# Fitting a nanobody to a four-helix bundle

Our target is a ClbS/DfsB family four-helix bundle protein from Achromobacter. The site is a largely helical surface that mixes hydrophobic side chains with polar and charged ones.

Target sequence: MKPPASRQELLCNIHARHRQFRLEIATIPASHFRQAVRLWPDHGLHADAAMVLTDVILWNTMILQFANDLSSGPLASYYRADAMLSRVDHLSSLFQRHFAASSLHELEALTMVGQARIVDSVARHSETSLFDPSVGPVKTLGGKIQCFTCMAYADALSKLRRWKQVM

Starting nanobody: EVQLLESGGGLVQPGGSLRLSCAASGFTSSDSIEYWVRQAPGKGPEWVSTIDVKSGSTYYADSVKGRFTISRDNSKNTLYLQMNSLRAEDTAVYYCAKLDLNDIFNGGLYRGQGTLVTVSS

Folding the sequences together gives this model.
């Protein structure tokens, strides 16, 4: 995926991926959304639709910690991508336990709030803040936001499509 | 240890109003997402409303938009849900919940025990 060159391109890509994800949620059968299945025959991954949505909530939350211009706040240490990746499995376990009894509607609503907050954060940044390479050692802030947002939605989309095929 | 305690539920006639409160005890930050979920008898939980505490942005389910207002008193660390024009279908146990962005890595996920709202004539 190409890094974004502008705020407009970043927002366009985030909205496009979120729209695809939303369409996939709309066809989840509510009576079976917690029915765990083995997603792929050559991998042992078992998941249900609720677990997939819960992981999107986690990713939205983590992205917000660096998208909200946390460079000046107490959360600045959370925007490092490698620090986030080292914590993902632990945080996924916490979120999965917290949302274990949540309805499909609750999970969907929280993904929508997370998306809205990410879009709002991007809209409030300057072009310099998003795309100045000196802000980060490897990637721009805009590049990180796009990478994690689009990756989270693409992963969730793939899992939901597969889950619907094999359930 | 953060605890959330809902209050303000009770019996009300259709068309009436109630204000629910959710008091947070323990240390919390203002960088959080707080929300209300309800569960009607014999039904699954339904999301009602969310507030982004830092920005003040609010979000509502279509079923309550225009009738319910989420708000927060930061000095009291208390979340509110003003419910107007109540209907029988609003009968449910109402839960508040919080996602504390400053405490996510140490268990910043909280949910209260609920308060019952009954709307009947």
């Amino acid at each position: 995926m190409k890094p974004p060159a502008s705020r407009q391109e970043l927002l366009c890509n985030i909205h496009a991926r979120h729209r695809q994800f939303r369409l996939e949620i709309a066809t989840i059968p509510a009576s079976h959304f917690r029915q765990a299945v083995r997603l792929w025959p050559d991998h042992g991954l078992h998941a249900d639709a609720a677990m997939v949505l819960t992981d999107v909530i986690l990713w939205n939350t983590m992205i917000l910690q660096f998208a909200n211009d946390l460079s000046s706040g107490p959360l600045a240490s959370y925007y490092r991508a490698d620090a986030m990746l080292s914590r993902v499995d632990h945080l996924s376990s916490l979120f999965q336990r917290h949302f274990a009894a949540s309805s499909l509607h609750e999970l969907e609503a929280l993904t929508m709030v997370g998306q809205a907050r990410i879009v709002d954060s991007v809209a409030r940044h300057s072009e310099t803040s998003l795309f100045d390479p000196s802000v980060g050692p490897v990637k721009t802030l805009g590049g990180k936001i796009q990478c994690f947002t689009c990756m989270a939605y693409a992963d969730a989309l793939s899992k939901l499509r597969r889950w619907k095929q094999v359930m | 240890e953060v605890q959330l305690l809902e209050s303000g539920g009770g019996l009300v006639q259709p068309g009436g109003s109630l204000r629910l409160s959710c008091a947070a005890s323990g240390f919390t930050s203002s960088d959080s997402i707080e929300y209300w979920v309800r569960q009607a008898p014999g039904k699954g939980p339904e999301w009602v409303s969310t507030i982004d505490v830092k920005s003040g942005s609010t979000y509502y389910a279509d079923s309550v938009k225009g009738r319910f207002t989420i708000s927060r008193d930061n000095s009291k660390n208390t979340l509110y849900l003003q419910m107007n024009s109540l209907r029988a279908e609003d009968t449910a146990v109402y839960y508040c919940a919080k996602l504390d962005l400053n405490d996510i890595f140490n268990g910043g996920l909280y949910r209260g025990q609920g308060t019952l709202v009954t709307v009947s004539s």

Every structure here is predicted, and every outcome comes from comparing computed interfaces, with nothing measured. Numbering runs sequentially along each chain, without an antibody scheme.

At the start, the nanobody's third binding loop, CDR3, lies against target Leu91, Phe95 and His98. CDR2 covers target Val113 and Ala116, and binder Asp31 and Asp52 both pair with target Arg117. The framework meets the target around its Glu106. Each candidate is made from the template, our best design so far.

## N102E

Problem: Briefly, what does N102E do to binding?

Solution: Essentially nothing, by prediction. Neither Asn nor Glu at this CDR3 position makes a lasting target contact, so the new charge has no evident partner. The template stays.

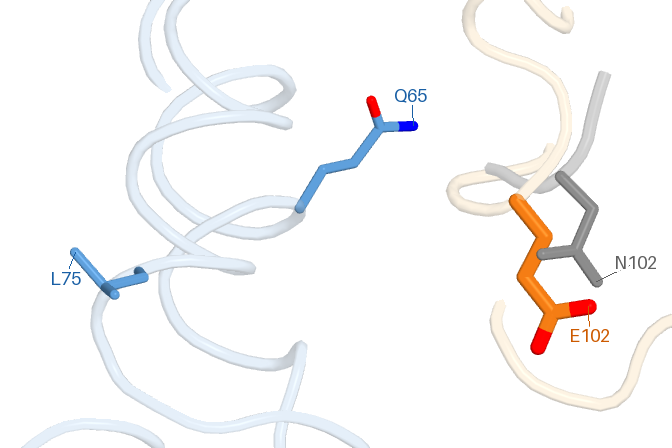
N102E near target Gln65 and Leu75, with the old side chain gray, the new one orange and target residues blue. Dashes in these pictures mark polar contacts in a single prediction; the text follows the consensus of the predictions, so the two can differ.

## D52E

Problem: Would you keep the D52E candidate or drop it?

Solution: Drop it; predicted binding suffers. Binder Asp52, in CDR2, rests against target Arg117 and forms a salt bridge with it. Glu keeps the charge but is one carbon longer, and the candidate finds no reliable placement. Reach probably matters as well as charge.

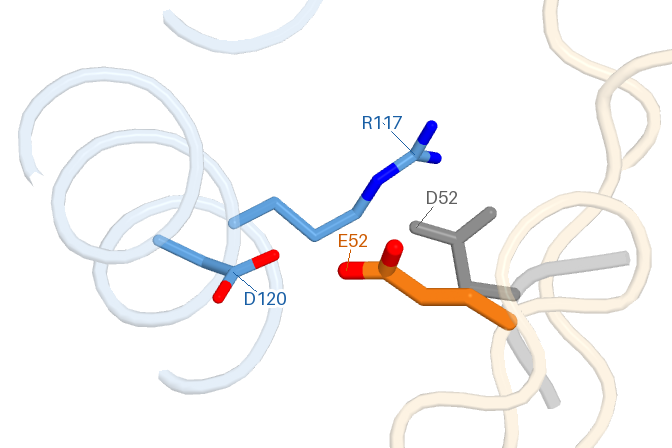
D52E beside target Arg117 and Asp120.

## D52N, D100S and L109A

Problem: If we make D52N, D100S and L109A, do we lose affinity?

Solution: Yes, predicted affinity falls, and the docking becomes uncertain. Binder Asn52 lacks the charge that pairs with target Arg117. In CDR3, Asp100 has no stable contact to lose, while Leu109 lies against target Phe95 and His98. The missing charge is a plausible cause, but three simultaneous mutations cannot establish that.

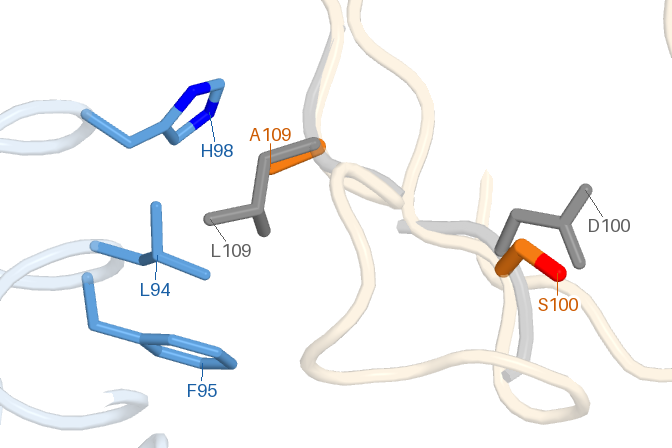
L109A and D100S overlaid on the template's pose, with target Leu94, Phe95 and His98.

## Y110V

Problem: Should we consider Y110V a downgrade from the template?

Solution: No, it is predicted to be a lateral move. Binder Tyr110, in CDR3, only grazes target His98. With Val, the nanobody shifts and this position holds no consistent contact. The ring seems dispensable in this template, which we retain.

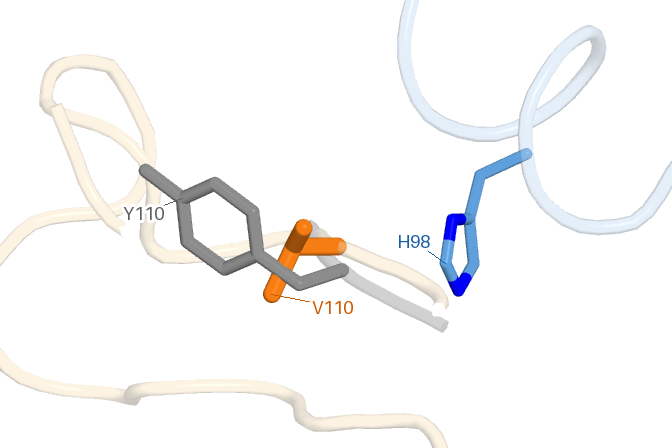
Y110V next to target His98.

## D52N, N102E and F105L

Problem: Are D52N, N102E and F105L together predicted to strengthen or weaken binding?

Solution: They are predicted to weaken it, leaving no trustworthy pose. The binder again loses the charge facing target Arg117, along with the CDR3 ring that leans on target Arg87. N102E alone is neutral, so suspicion falls on the other two mutations, which this candidate cannot separate.

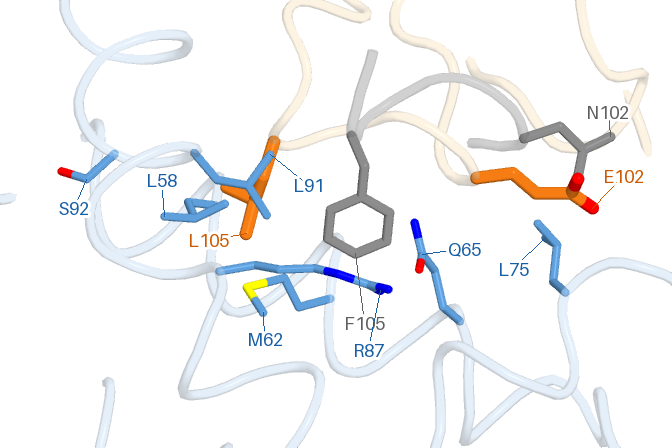
F105L and N102E overlaid on the template's pose, near target Gln65, Arg87 and Leu91.

## K54R

Problem: What does K54R do to the interaction with the target?

Solution: Nothing notable; the modelled interaction holds. Binder Lys54, in CDR2, has no regular partner, whereas Arg forms a salt bridge with target Asp120. It also presses against the positively charged target Arg117, so attraction and repulsion may cancel. The template keeps Lys.

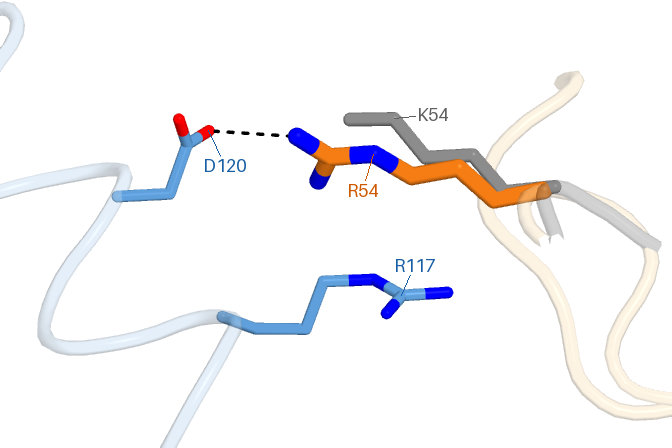
K54R with target Arg117 and Asp120, the old binder overlaid on the new pose.

## L99S

Problem: In a word or two, how does L99S affect binding?

Solution: It impairs predicted binding. Binder Leu99, in CDR3, nestles against target Thr61 and Phe95. Small, polar Ser cannot cover an aromatic ring as Leu does, which may explain why no convincing complex emerges.

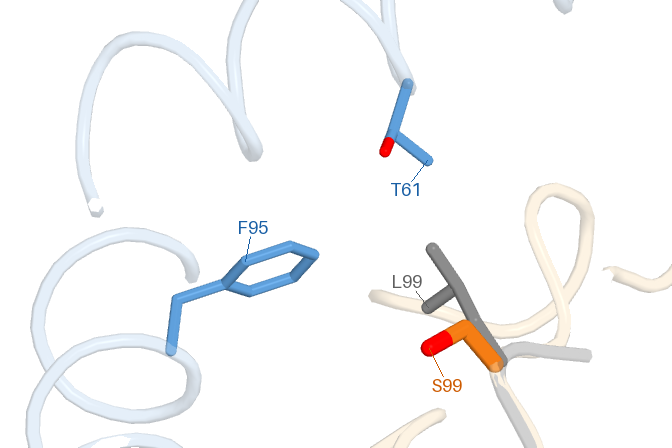
L99S overlaid on the template's pose, with target Thr61 and Phe95.

## S57N

Problem: Would you hold on to S57N or let it go?

Solution: Either way; computed binding doesn't shift. This CDR2 mutation trades one small polar residue for another, and neither engages the target consistently. We continue with Ser.

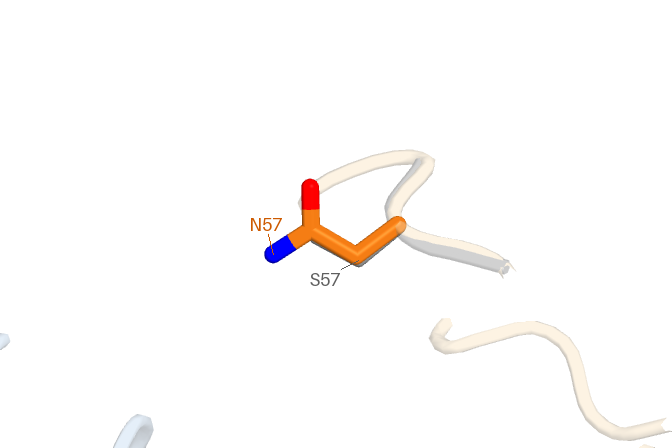
S57N, with the old binder overlaid on the new pose and no target residue close enough to draw.

## T50Y, Y59M and N102V

Problem: Does making T50Y, Y59M and N102V cost us affinity?

Solution: Yes, expected affinity drops, and the pose is unresolved. In CDR2, Thr50 touches target Val113, and Tyr59 covers target Val113 and Ala116; binder Asn102 has no fixed partner. A bulky Tyr50 might crowd the helix, and flexible Met might cover it less well than a ring, but neither is tested alone.

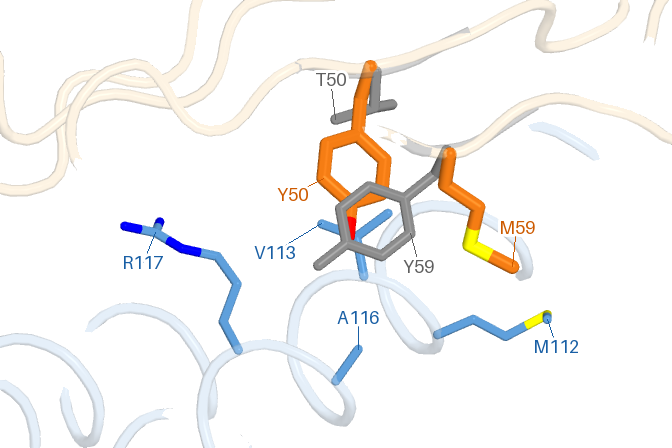
Y59M and T50Y overlaid on the template's pose, with target Met112, Val113, Ala116 and Arg117.

## N102V, F105Y and Y110R

Problem: Is the candidate with N102V, F105Y and Y110R a step down from the template?

Solution: Yes, a predicted downgrade, with no dependable docking. Of these CDR3 residues, Phe105 rests on target Arg87, Tyr110 brushes target His98, and Asn102 holds no contact. The added hydroxyl or positive charge may be hard to accommodate, though we cannot single out one mutation.

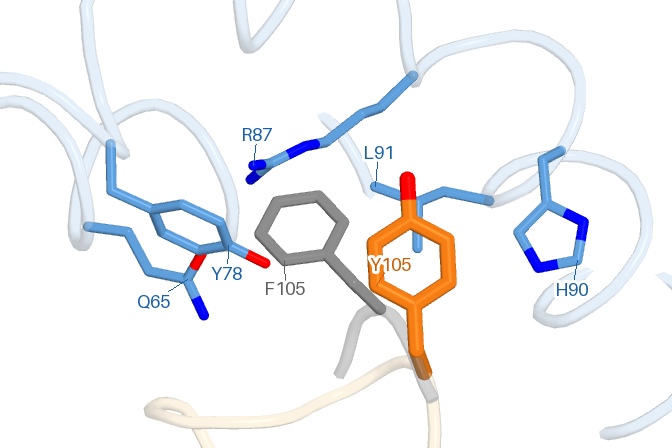
F105Y among target Gln65, Tyr78, Arg87, His90 and Leu91.

## L109H

Problem: Should we expect L109H to strengthen or weaken binding?

Solution: The prediction is weaker binding. Binder Leu109 sits against target Phe95 and His98, and with His the nanobody cannot be placed reliably. A rigid, polar ring probably suits this largely hydrophobic spot poorly.

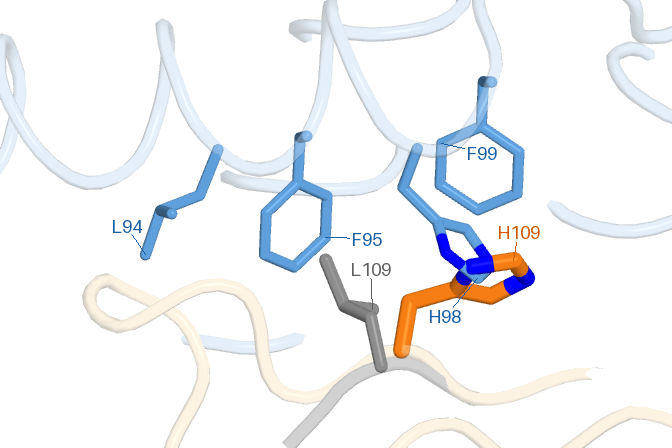
L109H overlaid on the template's pose, with target Leu94, Phe95, His98 and Phe99.

## D52Y, Y59N and L109G

Problem: Can you say what D52Y, Y59N and L109G do to the interaction?

Solution: They loosen the computed interaction, and no clear pose remains. The binder gives up its charge opposite target Arg117, its ring over target Val113 and Ala116, and its side chain against target Phe95 and His98. Any of these losses could contribute.

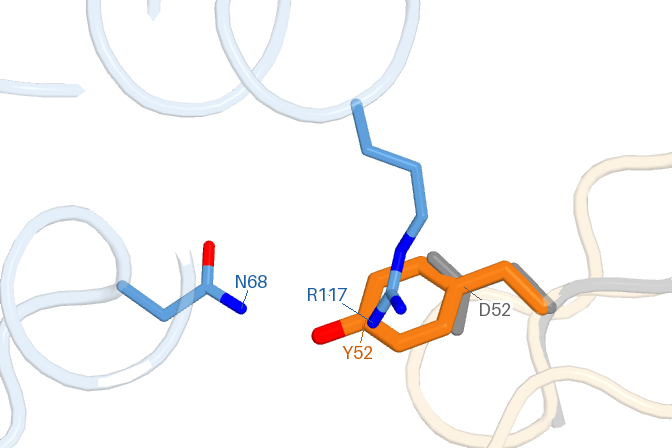
D52Y overlaid on the template's pose, with target Asn68 and Arg117.

## Y110S

Problem: In short, what does Y110S mean for binding?

Solution: It impairs modelled binding and leaves the placement in doubt. Binder Tyr110's faint contact with target His98 hardly explains this. Since Val is tolerated, the position may need some hydrophobic bulk, perhaps to support CDR3.

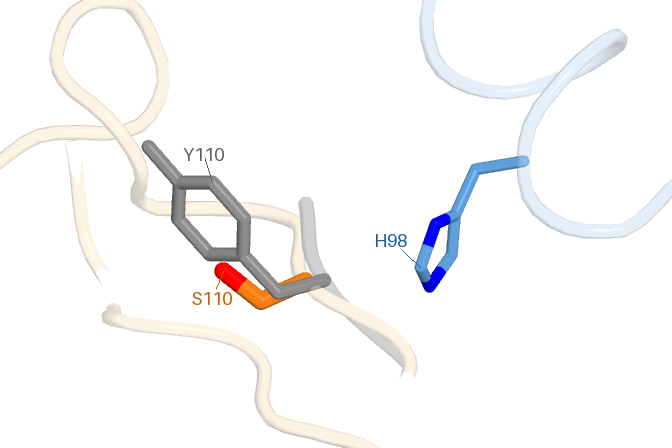
Y110S next to target His98.

## G107Y

Problem: Do we keep G107Y or drop it?

Solution: Drop it; binding is predicted to suffer. Binder Gly107, in CDR3, just reaches target Leu94, and the Tyr candidate has no settled pose. There may be too little room for a ring, or the loop may need glycine's backbone freedom.

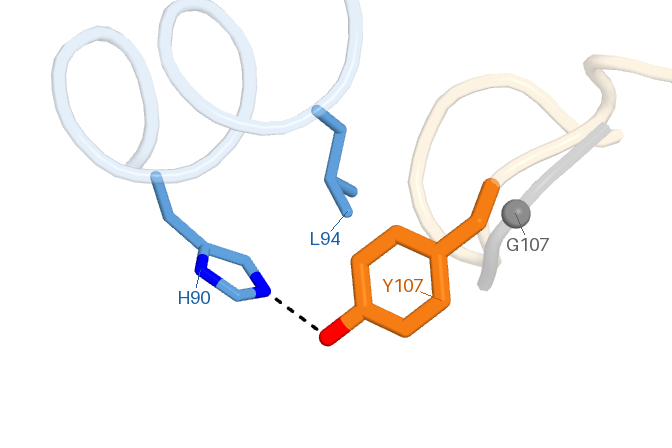
G107Y near target His90 and Leu94.

## K54Q, N102E and D103H

Problem: If we make K54Q, N102E and D103H, do we lose affinity?

Solution: No, we gain predicted affinity, and all three mutations enter the template. In CDR2, Gln54 lightly touches target Asn68, where Lys had no lasting contact. CDR3 positions 102 and 103 lack stable partners before and after, and binder Asp31 loses its salt bridge to target Arg117. These contacts do not explain the gain, and no single mutation can take the credit.

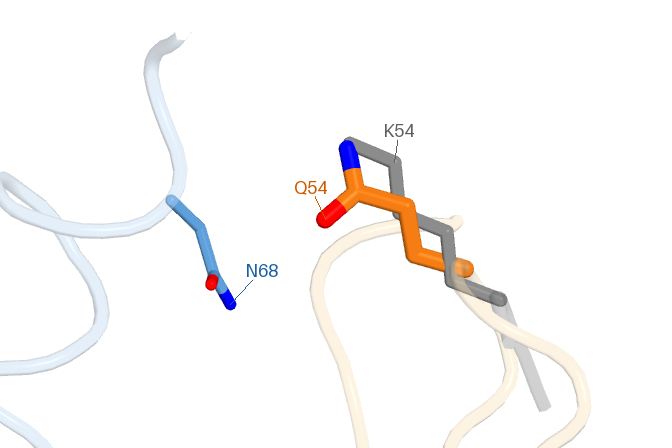
K54Q beside target Asn68.

## L109A

Problem: Does L109A count as a downgrade from this template?

Solution: No, it is a predicted upgrade, and we carry it forward. Binder Leu109 here contacts target Leu94, Phe95 and His98; Ala keeps the first and last. Binder Leu99 takes up the contact with target Phe95, while framework Pro45 and Trp47 gain packing against target Ser103 and Leu110, respectively.

A smaller nonpolar side chain may let the surfaces settle together. The earlier loss with D52N, D100S and L109A thus probably reflects the other mutations or the different template.

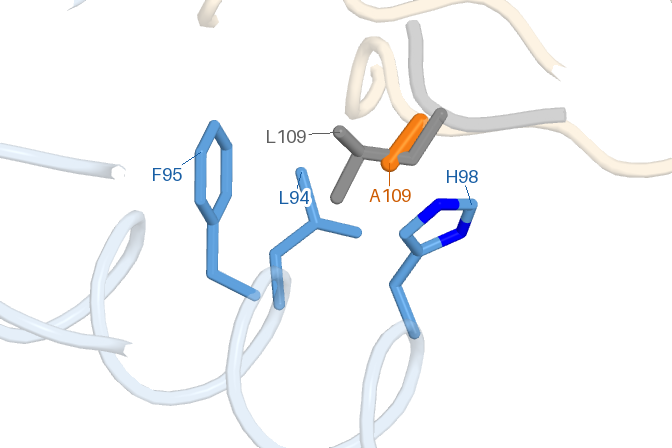
L109A with target Leu94, Phe95 and His98.

## F105L

Problem: Is F105L predicted to strengthen or weaken binding?

Solution: It is predicted to strengthen it greatly, and this candidate becomes the template. Binder Phe105 leans on target Arg87, whereas Leu meets target Leu91, and the nanobody repositions. Binder Asp31 gains a hydrogen bond to target Gln65 and a backbone hydrogen bond with target Arg117. Binder Tyr35 switches its hydrogen bond from target His98 to Glu106, while binder Trp47 leaves target Leu110 and Val113.

The leucine pairing plausibly allows a better fit across the interface. This same mutation appears in a losing candidate with D52N and N102E, so a combination's result need not apply to each member.

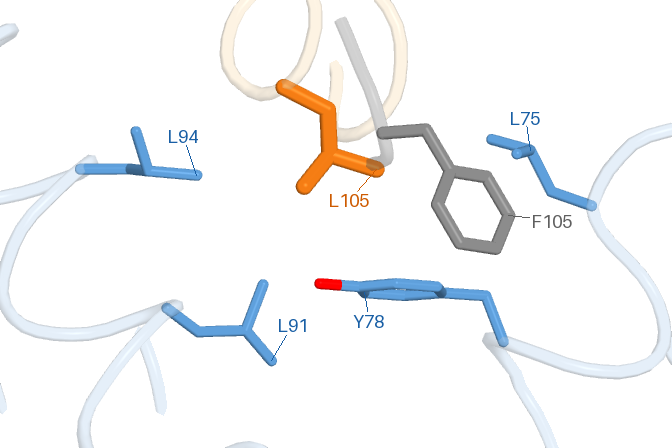
F105L with target Leu75, Tyr78, Leu91 and Leu94, the old binder overlaid on the new pose.

## What this target wants from a binder

The best design carries K54Q, N102E, D103H, F105L and L109A, and its predicted binding is far better than that of the starting nanobody.

Final sequence: EVQLLESGGGLVQPGGSLRLSCAASGFTSSDSIEYWVRQAPGKGPEWVSTIDVQSGSTYYADSVKGRFTISRDNSKNTLYLQMNSLRAEDTAVYYCAKLDLEHILNGGAYRGQGTLVTVSS

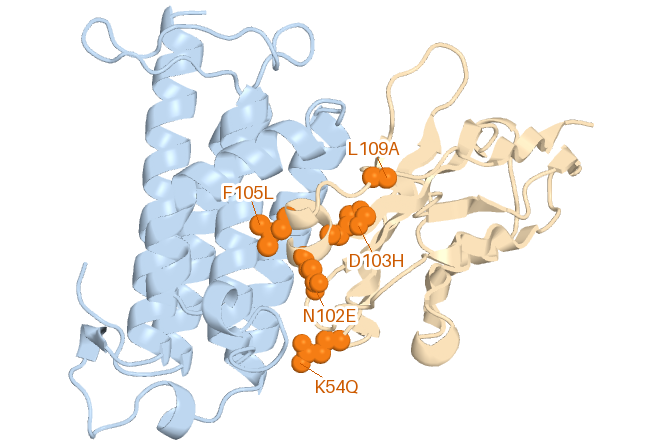
The final complex, with the target pale blue, the binder pale orange and side chains that differ from the start as orange spheres.

The predictions favor aliphatic CDR3 side chains against the target's hydrophobic patch. In the confidently modelled final complex, binder Leu99, Leu101 and Ile104 gather around target Phe95, and binder Leu105 meets target Leu91. Small, nonpolar Ala is preferred at binder position 109. Binder Tyr110, initially marginal, now lies against target His98 and Phe99 and hydrogen-bonds to target Ser102 and Glu106.

In CDR2, they favor short, negatively charged Asp52 opposite target Arg117, with binder Thr50 and Tyr59 covering target Val113. Binder Asp31, Ile33, Tyr35, Val37, Pro45 and Trp47 complete the interface, although no candidate tests them.

On the binder, the predictions argue against lengthening Asp52, and less directly against removing its charge. They also disfavor Ser at 99 or 110, His at 109 and Tyr at 107. An extra salt bridge that brings like charges together offers no computed gain; the largest comes with a hydrophobic side chain that appears to fit better.